# Nanobody replacements against a Rhizobium YetF domain-containing protein

The target is a YetF domain-containing protein from an unclassified Rhizobium, possibly a single domain of it: MFGIDIGLSYFKRWAPGAARYMDGAPTVLISDGEVDFRAFHRARVSLDDVLTAARQNQGLERLEQIKSAVLEADGAVSIIPVS

The starting binder is a 123-residue nanobody: ELQLVESGGGLVQAGGSLTVSCAASGFSIRHLTIGWSRQAPGKERELVAAISYDGSTNYADTVKGRFTISRDNAKNTLYLQMNSLKPEDTAMYYCAANRHLRANYDLEKFKFWGQGTQVTVSG

Structure prediction before any mutation:
Amino acid sequence: MFGIDIGLSYFKRWAPGAARYMDGAPTVLISDGEVDFRAFHRARVSLDDVLTAARQNQGLERLEQIKSAVLEADGAVSIIPVS
Amino acid sequence: ELQLVESGGGLVQAGGSLTVSCAASGFSIRHLTIGWSRQAPGKERELVAAISYDGSTNYADTVKGRFTISRDNAKNTLYLQMNSLKPEDTAMYYCAANRHLRANYDLEKFKFWGQGTQVTVSG
Repeated sequence: MFGIDIGLSYFKRWAPGAARYMDGAPTVLISDGEVDFRAFHRARVSLDDVLTAARQNQGLERLEQIKSAVLEADGAVSIIPVS
Repeated sequence: ELQLVESGGGLVQAGGSLTVSCAASGFSIRHLTIGWSRQAPGKERELVAAISYDGSTNYADTVKGRFTISRDNAKNTLYLQMNSLKPEDTAMYYCAANRHLRANYDLEKFKFWGQGTQVTVSG
């Protein structure tokens, strides 16, 4: 047990970018104001989750203010508002 | 994936009433612009009624005052109450959704459609 655990831990320290890839890939949820229903299903997130992130990260209160939303590899939701 | 299934169509006498339903699955409709279109034989599809995320509604002039759109977010279901039905209302009625977050009632922007339910008004 310890040998495999120690090796994986050491690998993650040596290659921090690789550790991020192992946690997951970004998922585009909203593009140009349009919802990708399959992407939401795959990511297991809801529009309410996106609206929550928009409030917290950008101070946006309404979904129509969102141009793009991406679920990042670390689980955060990045929001680009309409201009 | 958003799936839309209409029901409640049928044969009704002129002056009568009918409610059609659209059960949505795979995605919540509470934040979408969603509505009803219809197509009579030999005619182009037309938007009949739509409701947006904030509850605002849009109706075709031909149905204003007779039709009422509503939705039940808990059941993820859209309804169209049709009163004072006329033979001209005879058509296949389709539930349709616009995936764009900003309200837009242009029929060409509704890209997700059910298979339709037939409403036939006789007399």

The site combines a target loop, Asp32 to Val35, with hydrophobic Ile30, Phe37, Leu47 and Leu63. Target Glu34, Asp48 and Glu64 supply negative charge. The binder, numbered sequentially rather than by an antibody scheme, engages mainly through CDR1 and CDR3.

All structures and binding effects here are computed, not measured, and may be mistaken. Each step modifies the parent, meaning the best design so far.

## Step 1: Arg30 to Lys, Leu32 to Ile

In CDR1, Arg30 forms a salt bridge with target Asp48, and Leu32 rests against target Phe37. Relative to the parent, Lys and Ile at these positions make a better predicted binder, and both carry forward.

Both contacts persist. Binder Leu2, Gly26 and Arg102 gain contacts with target Arg38, His41 and Ile66 respectively, while binder Phe27 keeps only target Phe37. The interface may settle differently, but neither replacement can be credited alone.

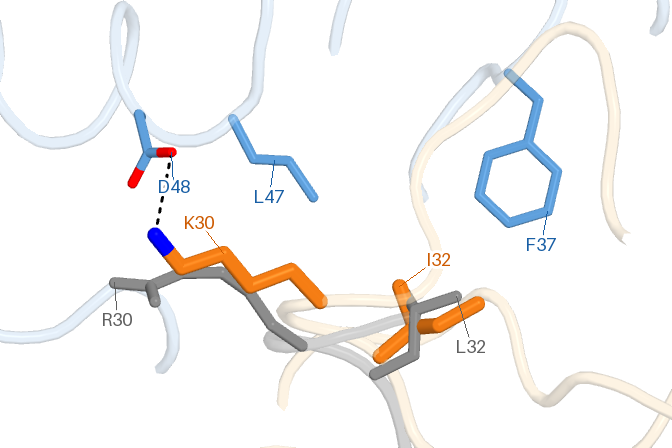
Arg30 to Lys and Leu32 to Ile near target Phe37, Leu47 and Asp48, with old side chains gray, new ones orange and target residues blue. In every panel, a dashed line is a polar contact in that particular model; the text goes by what most predictions agree on, which may be fewer bonds.

## Step 2: Phe27 to Gly, Leu101 to Ile

Phe27 in CDR1 touches target Phe37. Leu101 in CDR3 nestles among target Ile30, Val35 and Leu63 and shares a backbone hydrogen bond with target Gly33. Substituting Gly and Ile yields a binder expected to grip far less firmly than the parent.

No reliable complex emerges. Either the missing ring or the reshaped aliphatic side chain could be responsible.

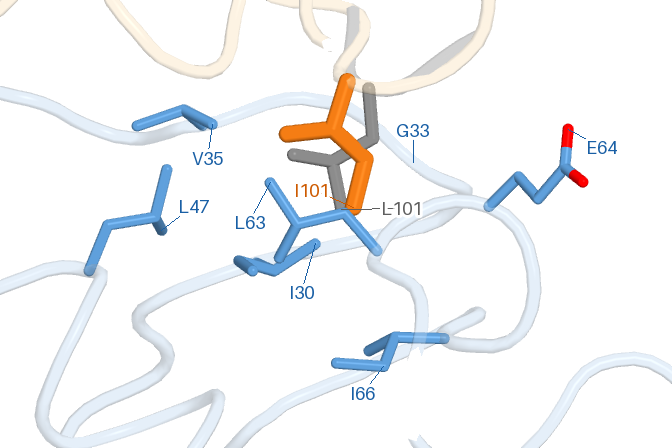
Leu101 to Ile among target Ile30, Val35, Leu47 and Leu63.

## Step 3: Leu101 to Ile

Leu101 alone now becomes Ile, at the same hydrophobic patch. Applied to the parent, this is predicted to strongly disfavor binding.

The binding geometry is again uncertain. Ile branches closer to the backbone than Leu, so shape probably matters here as well as hydrophobicity.

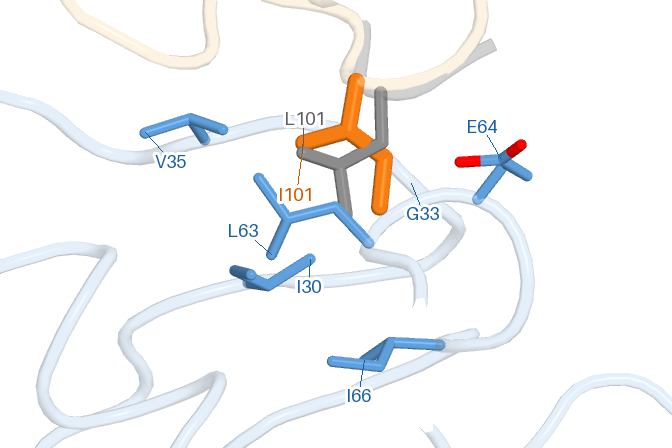
Leu101 to Ile beside target Ile30, Gly33, Val35 and Leu63.

## Step 4: Phe27 to Asp, His100 to Arg

Phe27 contacts target Phe37, while His100 in CDR3 lies along target Gly33 and Glu34 and hydrogen-bonds to the target's Asp32 backbone. Think of Asp and Arg here as a large predicted downgrade to binding.

The variant cannot be placed with confidence. A carboxylate plausibly suits target Phe37 poorly, though Arg may contribute to the loss.

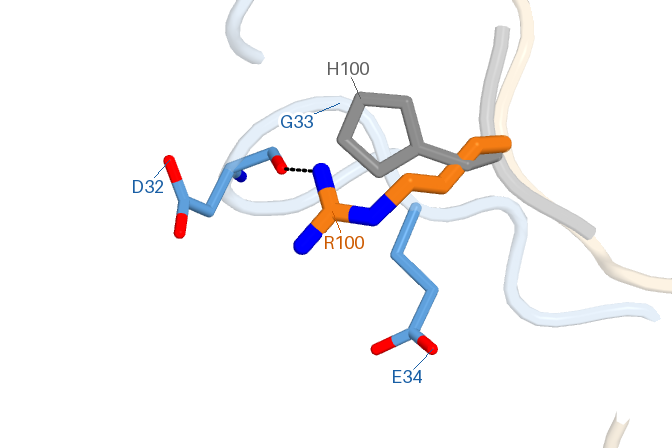
His100 to Arg beside target Asp32, Gly33 and Glu34.

## Step 5: Phe27 to Tyr

This replacement adds a hydroxyl to the CDR1 ring that meets target Phe37. Modelling it suggests much poorer binding than the parent's.

There are no dependable contacts to explain the loss. One possibility is that the ring's surroundings cannot accommodate extra length or polarity.

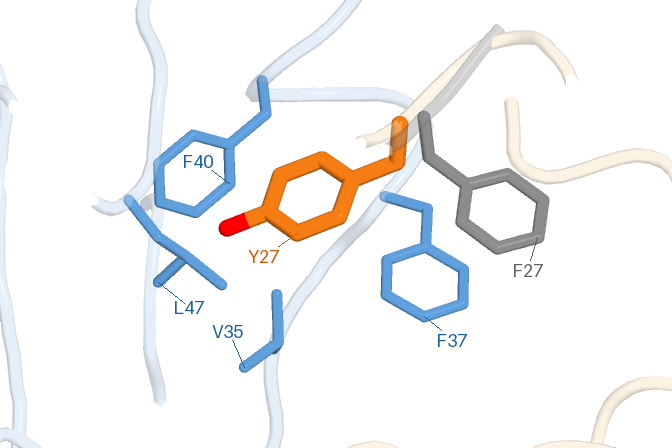
Phe27 to Tyr, laid onto the parent's pose, with target Val35, Phe37, Phe40 and Leu47.

## Step 6: Phe27 to Ser, Arg102 to Leu

Phe27 meets target Phe37, and Arg102 in CDR3 leans on target Glu64 while hydrogen-bonding to the target backbone at Glu64 and Ile66. Relative to the parent, Ser and Leu make a far poorer predicted binder.

No trustworthy arrangement results. Ser lacks the ring and Leu has no side-chain hydrogen-bond donor, so either could be costly.

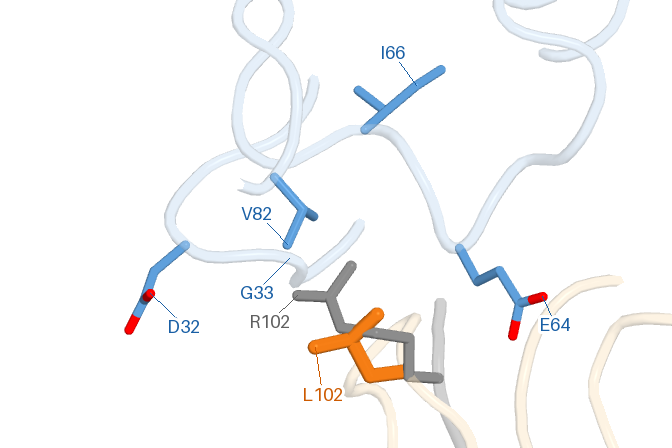
Arg102 to Leu near target Asp32, Glu64 and Ile66.

## Step 7: Phe112 to Tyr

Phe112 in CDR3 only grazes target Phe37. Tyr here yields a binder computed to hold the target far less firmly than the parent does.

Its placement is unresolved, and so light an original contact does not explain so large a loss.

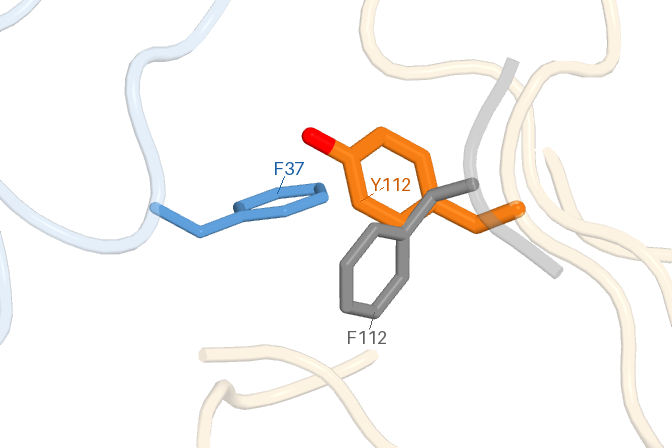
Phe112 to Tyr beside target Phe37.

## Step 8: Tyr53 to Phe, Arg102 to Lys

Tyr53 in CDR2 touches and hydrogen-bonds to target Glu64, and Arg102 bonds to the target backbone at Glu64 and Ile66. Applied to the parent, Phe and Lys are predicted to disfavor binding.

Phe53 keeps the packing without the hydrogen bond, and Lys102 merely brushes target Glu64. Binder Gly26 and His100 also lose hydrogen bonds, although Phe27 packs more widely. Weaker polar anchoring is a likely cause.

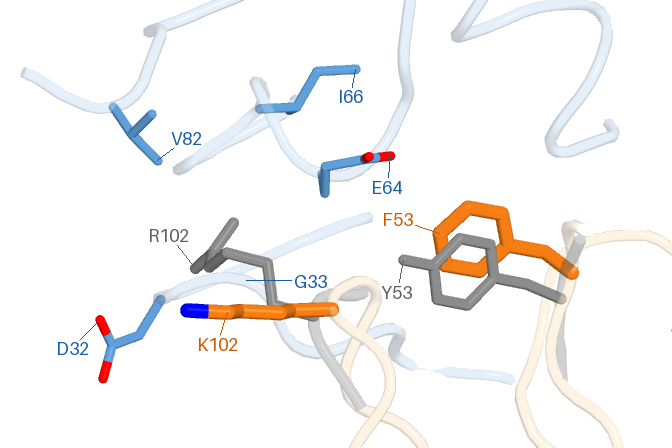
Tyr53 to Phe and Arg102 to Lys near target Glu64 and Ile66.

## Step 9: Leu101 to Asn

Asn puts an amide where Leu101 meets target Ile30, Val35 and Leu63. Think of it as a major downgrade to modelled binding.

No clear binding mode remains. The size is similar, but these nonpolar side chains probably offer the amide little in return for shedding water.

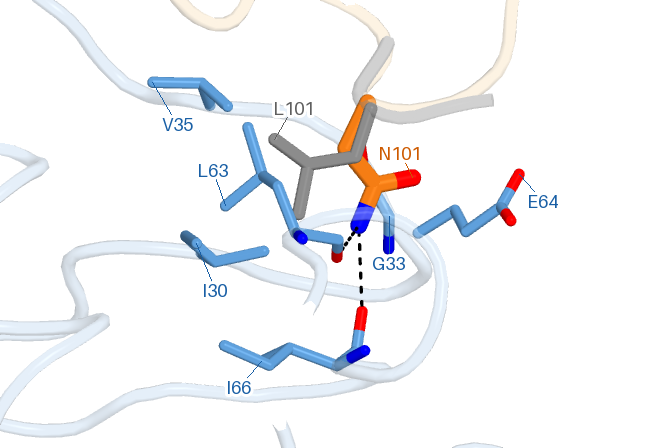
Leu101 to Asn among target Ile30, Val35 and Leu63.

## Step 10: Gly26 to Glu, Leu101 to Ile

The backbone of Gly26 in CDR1 hydrogen-bonds to target His41, and Leu101 occupies its hydrophobic patch. Modelling Glu and Ile together suggests poorer binding than the parent's.

Glu26 rests against target His41 without that bond. Ile101 keeps the backbone bond to target Gly33 and the contact with target Leu63, but trades target Ile30 and Val35 for packing against Gly33 and Ile66, consistent with a shape mismatch. Why the loss is milder than with Ile alone is unclear.

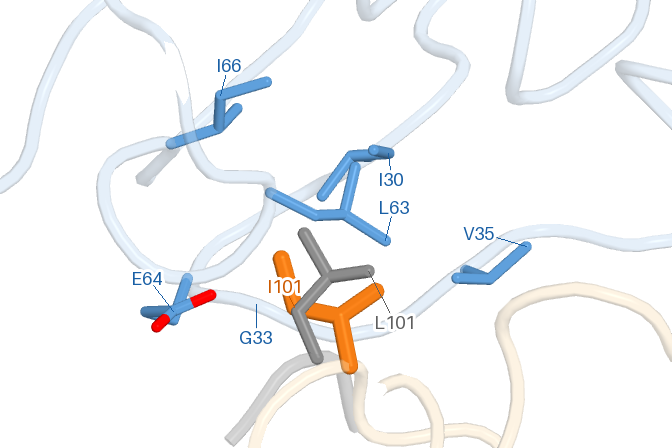
Leu101 to Ile with target Ile30, Gly33, Val35, Leu63 and Ile66.

## Step 11: Leu101 to Asp

Asp brings a negative charge to the position facing target Ile30, Val35 and Leu63. Relative to the parent, it makes a much poorer predicted binder.

The complex is not reliably defined. Burying a carboxylate against hydrocarbon, in an already acidic site, is probably expensive.

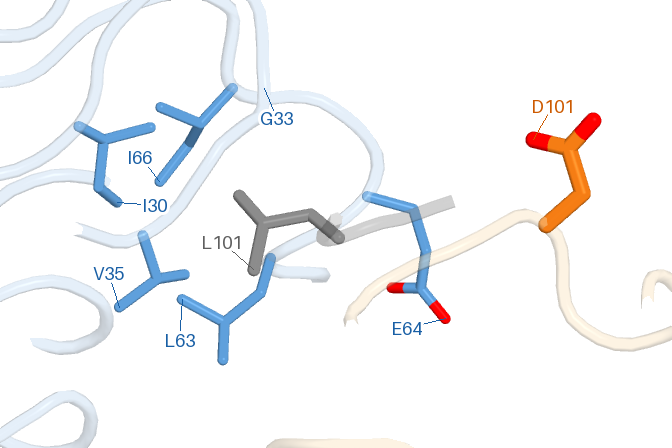
Leu101 to Asp, laid onto the parent's pose, with target Ile30, Val35 and Leu63.

## Step 12: Arg99 to Pro

Arg99 in CDR3 forms a salt bridge with target Glu34, shares a backbone hydrogen bond with target Val35 and touches target Phe37. Pro yields a binder expected to grip more firmly than the parent, and it carries forward.

Pro99 keeps the backbone bond, presumably through its carbonyl, and fits against target Glu34, Val35 and Phe37. Binder Lys111 takes over the salt bridge. The ring may therefore stiffen the loop and add packing without sacrificing charge pairing.

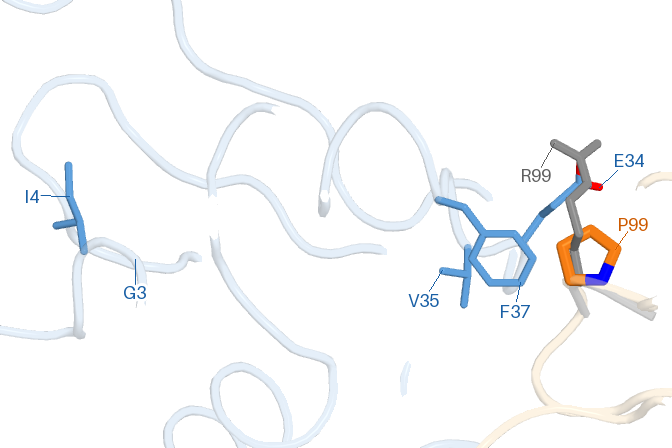
Arg99 to Pro beside target Glu34, Val35 and Phe37.

## Step 13: Ile32 to Val

Val trims one carbon from binder Ile32, which lies against target Phe37. Applied to the new parent, this is computed to disfavor binding.

Val32 still reaches that ring, but binder Gly26 loses its hydrogen bond to target His41. Since Leu also appears in a lower-ranked design, Ile's particular shape may support CDR1 best.

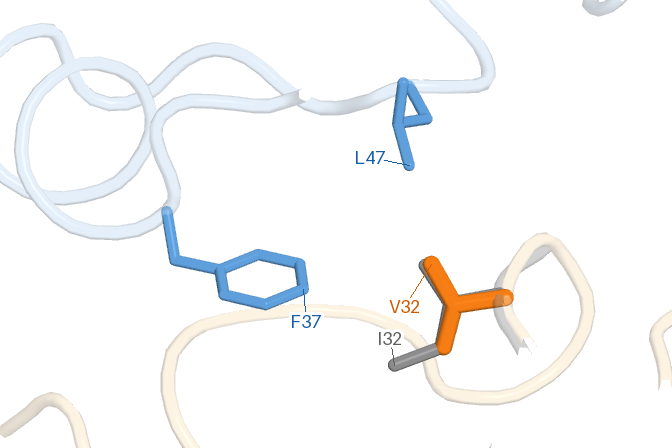
Ile32 to Val near target Phe37 and Leu47.

## Step 14: Pro99 to Lys

Lys restores a flexible, positive side chain where Pro99 contacts target Glu34, Val35 and Phe37. Think of it as a downgrade to predicted binding.

Lys99 retains the backbone bond and the contact with target Phe37, but neither it nor binder Lys111 pairs with target Glu34. Like Arg, it may fail to hold the loop as Pro does.

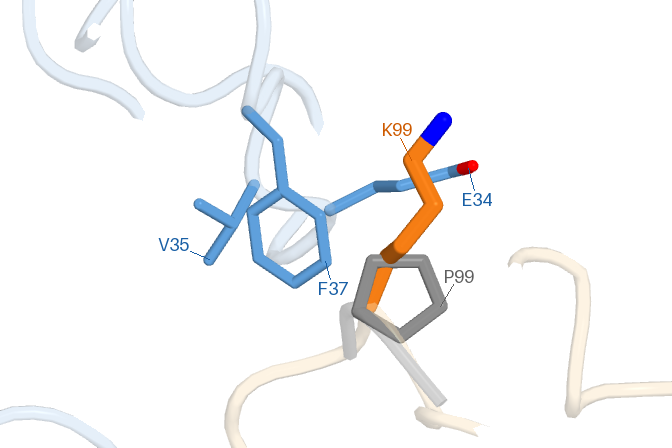
Pro99 to Lys beside target Glu34, Val35 and Phe37.

## Step 15: Arg102 to Phe

An aromatic ring replaces the Arg that bonds to the target backbone at Glu64 and Ile66. Modelling this suggests far poorer binding than the parent's.

Phe102 makes only glancing contact with target Glu64, and binder His100 loses its bond to target Asp32. The position seems to need Arg's reach and hydrogen-bond donors, which Leu and Lys also fail to match.

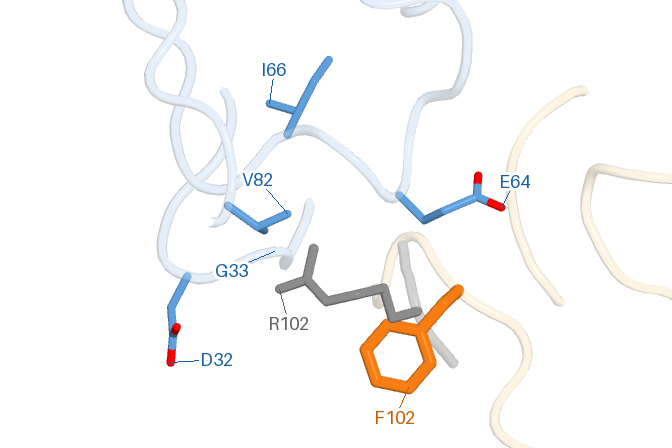
Arg102 to Phe near target Asp32, Glu64 and Ile66.

## Step 16: Tyr53 to Lys, His100 to Leu

In this parent, Tyr53 simply rests on target Glu64. His100 touches target Gly33 and Glu34 and bonds to the target's Asp32 backbone. Relative to the parent, Lys and Leu make a better predicted binder, and both carry forward.

Lys53 forms a salt bridge with target Glu64, and Leu100 lies against target Glu34. Hydrogen bonds to target Asp32, His41 and the Glu64 backbone disappear. The new charge pair may outweigh them, but neither replacement is tested alone.

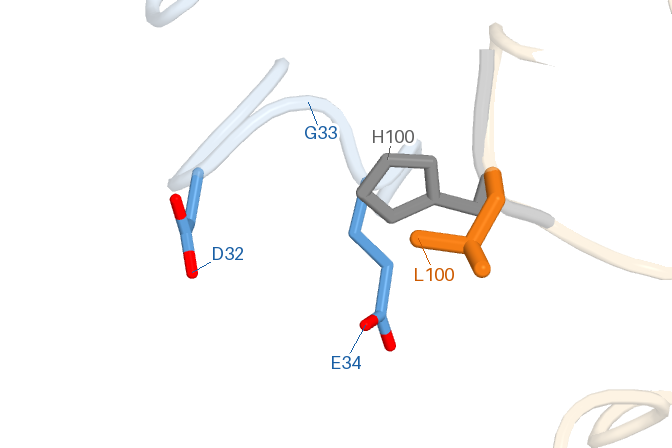
His100 to Leu beside target Asp32, Gly33 and Glu34.

## Step 17: Pro99 to Tyr, Leu100 to Asn

Pro99 sits against target Glu34, Val35 and Phe37, and Leu100 against target Glu34. Tyr and Asn yield a binder predicted to grip far less firmly than the parent.

Tyr99 keeps the backbone bond but leaves target Glu34, while Asn100 hydrogen-bonds to that residue and the target's Asp32 backbone. Binder Arg102 gains bonds to the target backbone, yet binder Ala97, Leu101 and Lys111 lose some packing. Added hydrogen bonds apparently fail to make up for a poorer loop fit.

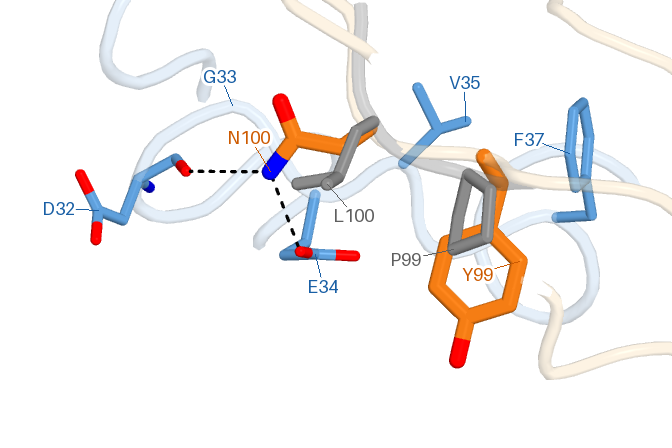
Pro99 to Tyr and Leu100 to Asn with target Asp32, Glu34, Val35 and Phe37.

## The resulting design and what the target favors

The best design comes from step 16 and carries Lys30, Ile32, Lys53, Pro99 and Leu100. Its predicted binding is far better than the start's, and its interface is modelled with confidence.

Its sequence is: ELQLVESGGGLVQAGGSLTVSCAASGFSIKHITIGWSRQAPGKERELVAAISKDGSTNYADTVKGRFTISRDNAKNTLYLQMNSLKPEDTAMYYCAANPLLRANYDLEKFKFWGQGTQVTVSG

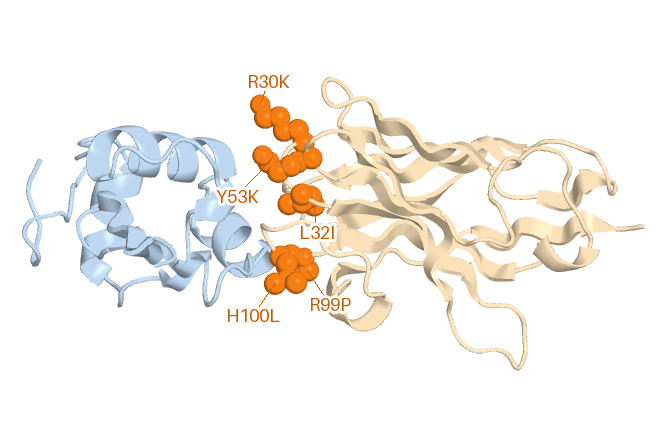
The whole complex, with the target pale blue, the binder pale orange and side chains that differ from the start as orange spheres.

The predictions favor closely fitted hydrophobic contacts: binder Leu101 against target Ile30, Val35 and Leu63, and binder Phe27, Ile32, Pro99 and Phe112 around target Phe37. Backbone hydrogen bonds from binder positions 99 and 101 secure CDR3 to target Val35 and Gly33, with Pro preferred at 99.

Around this core, they favor positive side chains: binder Lys30, Lys53 and Lys111 opposite target Asp48, Glu64 and Glu34 respectively, and Arg at binder position 102. Support for Lys30, Lys53 and Leu100 comes only from paired replacements.

They argue against Ile or polar residues at binder position 101, Tyr at 27 or 112, Val at 32, and giving up Pro99 or Arg102. Even conservative replacements at this interface can carry a large predicted cost.